# Tuning a minibinder against a Haloarcula protein

A tyrosine sits on a helix at the edge of a site rich in aspartate and glutamate. It belongs to our target, a halobacterial output domain-containing protein from Haloarcula, possibly represented here by a single domain.

The target sequence: MSLEWNETETVFWANQYESPSEAIVTAIAAKESVTETSLPPLYNQIDPDALDTLVAGQSTDDIQISFTYSGYTIRIRDSETIEITPT

The starting 92-residue minibinder: MKELIEKLKKYTEKNPVSAMQQEFWKALQDVYRSIEKLEKGEITLEELKEIIEENKERVKNVPPDSPQYKKRKKRVLRLLDKLIEEVEKEMQ

In silico complex, binder last:
């Protein structure tokens, strides 16, 4: 069985996490088998409050956010899911 | 002591520090590192309590810039209060 190094993971965050920011760091920590405290802070790449406000406050599918974090490409295209792809 | 450490870690796991904006990240990293130091016997319960209280004041002084920021600030302050409460119970 191959590792999932090259595959996109889709995270349905809204019922599991307080915010998209928390979902991103927690999902990546799990993929890396590390505690989230060992990851670089998300704020180096994007303001977590701004991200959460844009994503969590939206009810449409018009969102288009993409950035890199901790060796992953993060892509958000709606208010319910986050796509995480190894860079 | 082991039970205290496990309880403190359970609270911190619900509040991932790497998702915090910079000022909350700074405060919580100091606290979370200090819990690890307590576990290793490098500081005392009294020292941990002082560190948490200092960082609570630091967080109180972060100005709110948005509704989400204000919500996050309240959540962080509640976390720190719970950590202090648990440490104080153990000190009895």
């Amino acid at each position: 069985m191959s590792l999932e190094w090259n595959e996109t993971e889709t995270v349905f965050w809204a019922n599991q996490y307080e915010s998209p920011s928390e979902a991103i760091v927690t999902a990546i920590a799990a993929k890396e088998s590390v505690t989230e405290t060992s990851l670089p802070p998300l704020y180096n790449q994007i303001d977590p409050d701004a991200l959460d406000t844009l994503v969590a406050g939206q009810s449409t599918d018009d969102i288009q956010i993409s950035f890199t974090y901790s060796g992953y490409t993060i892509r958000i295209r709606d208010s319910e899911t986050i796509e995480i792809t190894p860079t | 002591m082991k039970e205290l450490i496990e309880k403190l870690k359970k609270y911190t796991e619900k509040n991932p520090v790497s998702a915090m904006q910079q000022e909350f990240w700074k405060a919580l990293q100091d606290v979370y590192r200090s819990i690890e130091k307590l576990e290793k016997g490098e500081i005392t319960l009294e020292e941990l309590k002082e560190i948490i209280e200092e960082n609570k004041e630091r967080v109180k002084n972060v100005p709110p810039d948005s509704p989400q920021y204000k919500k996050r600030k309240k959540r962080v302050l509640r976390l720190l209060d719970k950590l202090i409460e648990e440490v104080e119970k153990e000190m009895q």

Every structure here, and every gain, loss or tie in binding, is a computational estimate rather than a measurement.

At the start, the binder's loop around positions 16 to 19 lies against the target's E22, V25 and E36. Binder helix 2 meets the target's Y43, and helix 4 faces its acidic E18, E22, D49 and D52. A script picks the mutations, always in the binder, and each step is compared with the working design, the best one so far.

Step 1. Q: Does R72→M hurt predicted binding? A: Yes, badly. R72, on helix 4, forms salt bridges with the target's E22 and D52. Methionine is long but uncharged, and the variant has no reliable docked position. This acidic patch probably needs a positive partner.

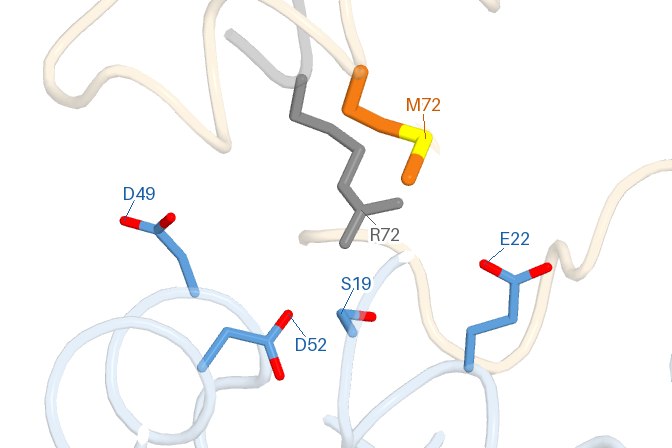
R72→M beside target E22, D49 and D52, with the old side chain in gray, the new one in orange and target residues in blue. These views use one predicted model apiece and draw its polar contacts as dashes; some don't hold up in repeat predictions, and the text doesn't count them.

Step 2. Q: P16→A + A19→K + W25→G: keep or toss? A: Toss; predicted binding is much worse. In the loop, P16 rests on the target's E22, V25 and E36, and A19 on its S21, E22 and V25. On helix 2, W25 covers target P41 and Y43. The variant cannot be placed with confidence. Lost packing or crowding by lysine could be responsible, but the mutations are not separated.

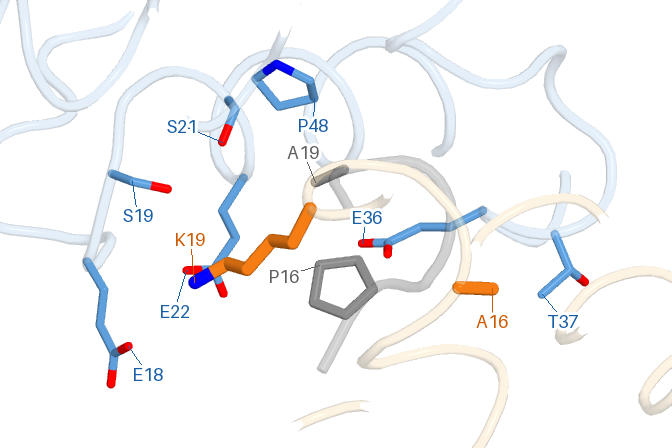
A19→K and P16→A near target S21, E22 and E36.

Step 3. Q: Does Q21→Y + Y69→N strengthen the binder's modelled hold? A: No, it gets weaker. Loop residue Q21 and the backbone of Y69, on helix 4, hydrogen-bond to the target's D49, and both residues lean against it. The new complex is too uncertain to show which mutation matters, so the starting sequence remains the working design.

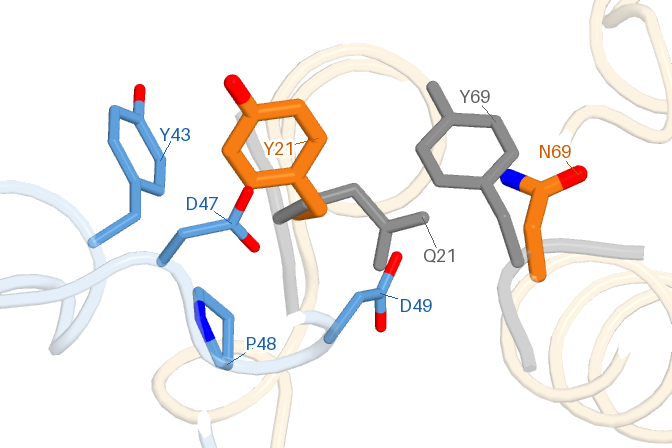
Q21→Y and Y69→N near target Y43, P48 and D49.

Step 4. Q: Does P64→E + Y69→G hurt predicted binding? A: No, it helps, and this becomes the working design. Loop residue P64 has no consistent target contact, while its replacement puts a negative charge near the target's D49. G69 gives up the tyrosine's packing and backbone bond, only grazing D49. Neither sounds helpful, but binder R72 gains a salt bridge to D49. Removing the ring may make room for it, though neither mutation is tested alone.

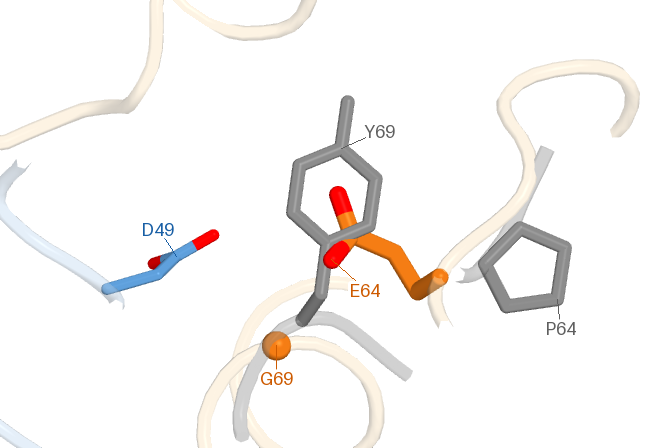
Y69→G and P64→E with target D49.

Step 5. Q: M20→W + G69→H: keep or toss? A: Toss; computed binding falls sharply. Loop residue M20 only brushes the target's Y43 and P48, as G69 does D49. With rings at both positions, no dependable binding arrangement emerges. Crowding is possible, but there are no new contacts to confirm it.

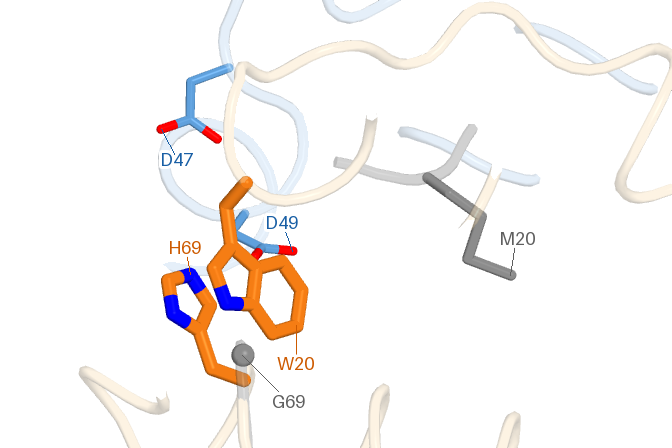
M20→W and G69→H near target D47 and D49, with the variant laid onto the earlier design's pose.

Step 6. Q: Does Q22→P strengthen the modelled hold? A: No, it gets far weaker. Both glutamine and proline sit against the target's Y43, so the contacts don't explain the drop. Proline lacks a backbone NH and restricts the chain, which may disturb helix 2.

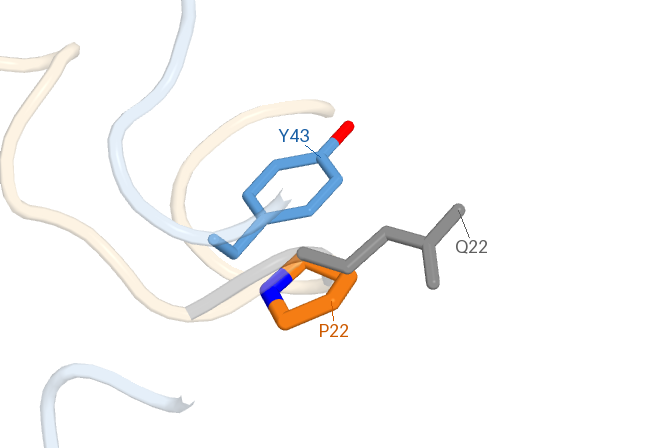
Q22→P beside target Y43.

Step 7. Q: Does S18→A + Q29→M + R72→K hurt predicted binding? A: No, it helps, and all three carry forward. In the loop, A18 loses serine's side-chain hydrogen bonds to the target's E36 and L39, but keeps the backbone bonds to E36 and L42 and the packing on V25. On helix 2, M29 reaches target T37, where glutamine has no lasting contact. K72 retains the salt bridges to D49 and D52 while letting go of E22. Elsewhere, binder E13 and Y32 settle against target T35 and T37, and E64 is no longer close to D49. Added packing and less repulsion may outweigh the lost bonds, but no single mutation can take the credit.

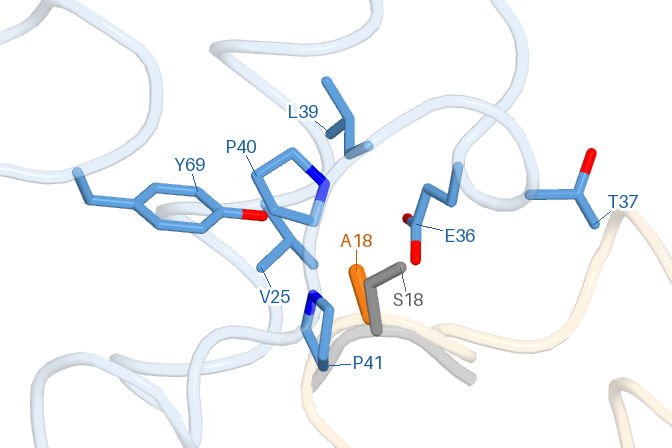
S18→A among target V25, E36 and L39.

Step 8. Q: Q21→H + K71→S: keep or toss? A: Toss; predicted binding worsens. By now binder Q21 only skims the target's Y43, P48 and D49, and histidine does likewise. On helix 4, serine cannot replace K71's salt bridge to target E18, and binder E13 also leaves T35. The missing charge is a plausible cause, though it is not isolated.

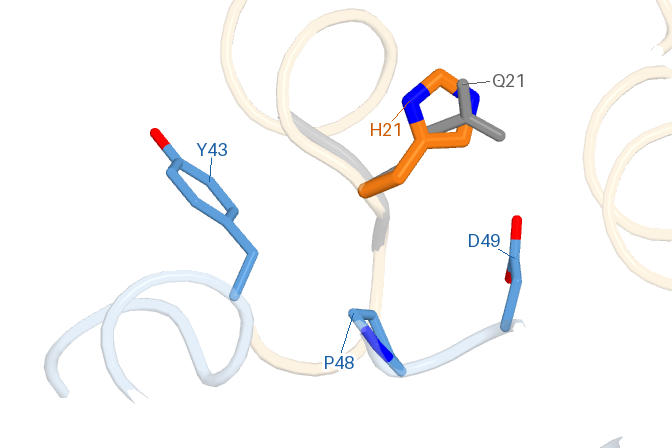
Q21→H near target Y43, P48 and D49.

Step 9. Q: Does A19→W strengthen the modelled hold? A: No, it gets much weaker. Tryptophan keeps alanine's contacts with the target's S21 and V25 and adds E22. However, binder K71 loses its salt bridge to E18, Q68 its hydrogen bond to T53, and E13 its contact with T35. The large ring seems to shift the surrounding interface out of place.

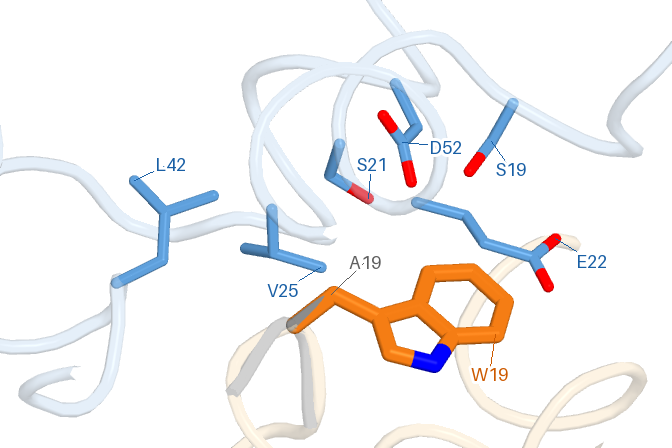
A19→W against target S21, E22 and V25.

Step 10. Q: Does A18→P hurt predicted binding? A: Yes. Proline adds packing on the target's E36 and L39 and preserves the backbone bond to L42. But the backbone bonds from binder positions 17 and 18 to E36 disappear. Proline has no NH to donate, and the extra packing apparently cannot compensate.

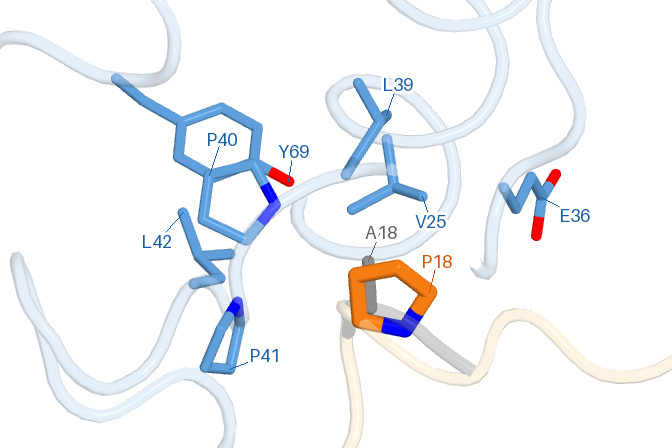
A18→P among target V25, E36, L39 and L42.

Step 11. Q: A19→K + Q68→R + R75→M: keep or toss? A: Toss; computed binding is far worse. The mutations replace the small A19 against target S21 and V25, along with helix 4 residues Q68, which touches D49 and hydrogen-bonds to T53, and R75, which pairs with E22. No trustworthy complex results. Bulk at position 19 is again a suspect, though the others may contribute.

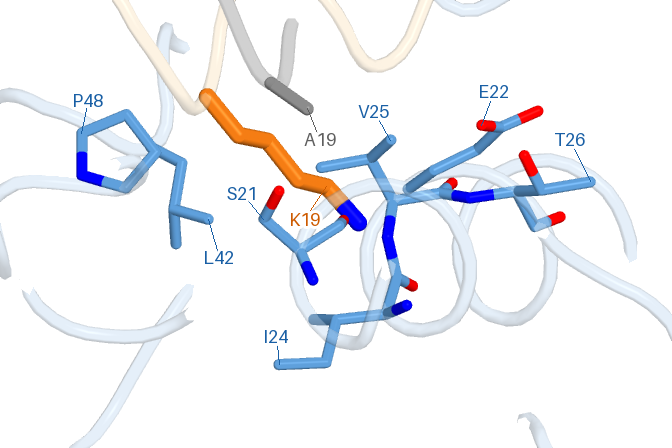
A19→K near target S21, E22 and V25, with the variant laid onto the earlier design's pose.

Step 12. Q: Does Q68→F strengthen the modelled hold? A: Yes, and it joins the working design. Glutamine's contact with target D49 and hydrogen bond to T53 give way to a ring lying across S19, D52, T53 and A56. A broad nonpolar face probably suits the methyl groups of T53 and A56. The gain comes even though binder E64 is again near the like-charged D49.

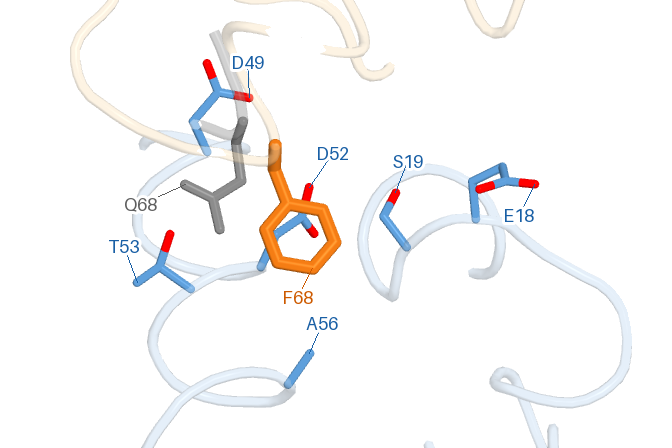
Q68→F against target S19, D52, T53 and A56.

Step 13. Q: Does A19→G hurt predicted binding? A: Yes. Without alanine's methyl group, the position makes only glancing contact with the target's S21 and V25. Binder A18 also loses its backbone bond to E36, despite new contacts from V17 and S66. Taken with step 9, this suggests a space that alanine fills, glycine underfills and tryptophan overcrowds.

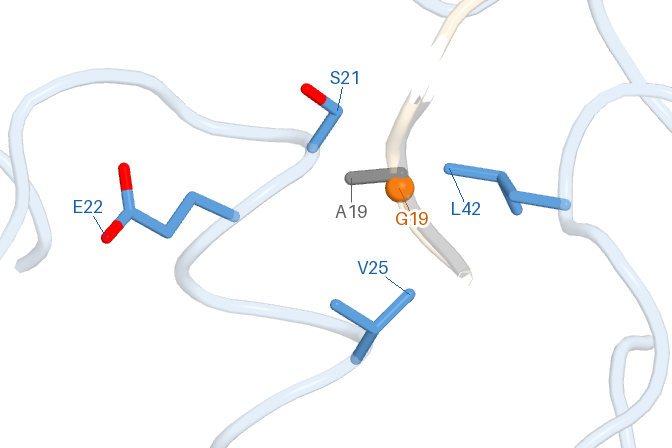
A19→G near target S21, V25 and L42.

Step 14. Q: A18→L + E64→F + R75→S: keep or toss? A: Toss; predicted binding drops steeply. Like proline, L18 adds packing on target E36 and L39 but loses the backbone bond to E36. F64 removes the negative charge near D49 yet scarcely reaches that residue, and S75 gives up the salt bridge to E22. The lost polar contacts may together outweigh any relief from repulsion.

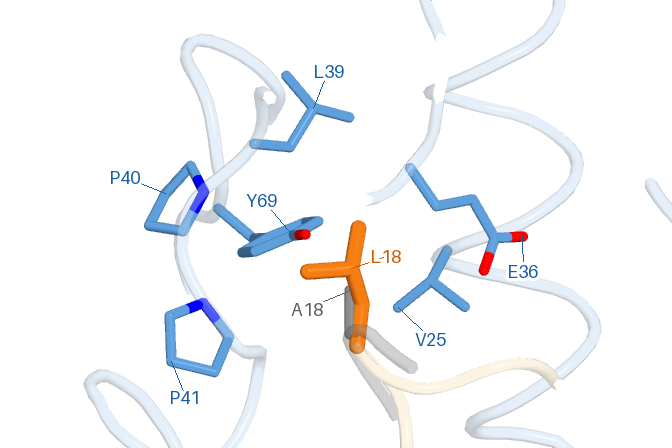
A18→L among target V25, E36 and L39.

Step 15. Q: Does N15→Q strengthen the modelled hold? A: No, it stays roughly where it is. Either amide at this loop position hardly meets the target's E36, so a little extra length seems to offer nothing. Binder E64 is no longer near D49, without evident benefit. The working design keeps N15.

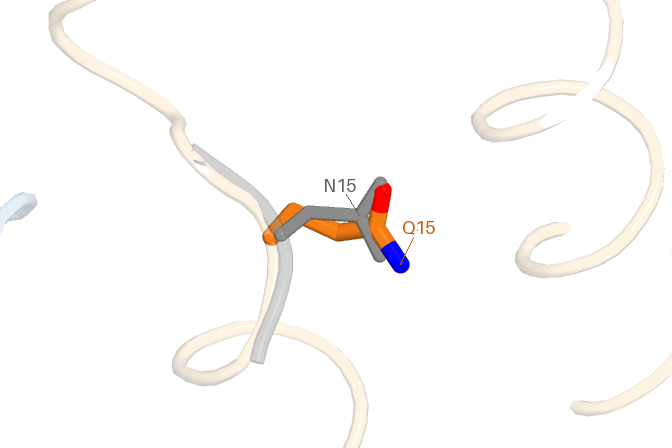
N15→Q, with no target residue close enough to be drawn.

Step 16. Q: Does Q22→M + M29→V + F68→W hurt predicted binding? A: Yes, severely. M22 still rests on the target's Y43, but the shorter V29 loses T37. W68 covers phenylalanine's patch and extends to target E18 and D49. Lost packing, valine's poor fit in helices or an oversized ring could each contribute.

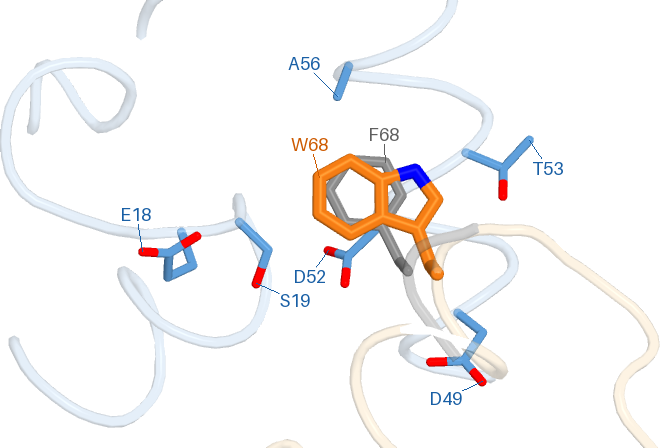
F68→W against target E18, S19, D49, D52, T53 and A56.

The best design overall comes from step 12 and carries S18→A + Q29→M + P64→E + Q68→F + Y69→G + R72→K. Its predicted binding is far better than the starting design's, and its interface is modelled with confidence.

The final sequence: MKELIEKLKKYTEKNPVAAMQQEFWKALMDVYRSIEKLEKGEITLEELKEIIEENKERVKNVPEDSPFGKKKKKRVLRLLDKLIEEVEKEMQ

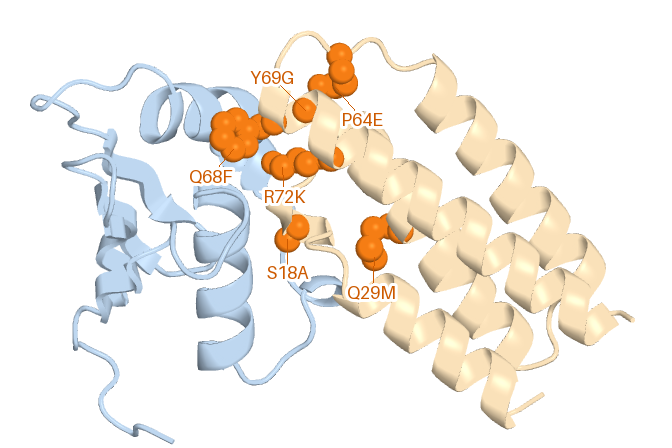
The final complex, with the target in pale blue, the binder in pale orange and side chains that differ from the start as orange spheres.

So what does this target want? The predictions favor a close-fitting binder loop, with backbone hydrogen bonds from positions 17 and 18 to the target's E36 and from 18 to L42. Alanine suits 18 and is the best residue tried at 19, against target S21 and V25. Along helix 2, the favored design lays Q22 and W25 on the target's Y43, and M29 and Y32 on T37.

On helix 4, the predictions favor phenylalanine at 68 over target T53 and A56, and a positive side chain at 72 for D49 and D52. Positive charges at 71 and 75, toward E18 and E22, also look worth keeping, and glycine is accommodated at 69, although those positions change only alongside others. The things to avoid are proline at 18 or 22, bulk or glycine at 19, loss of the charge at 72, and extra packing that costs the loop its backbone bonds.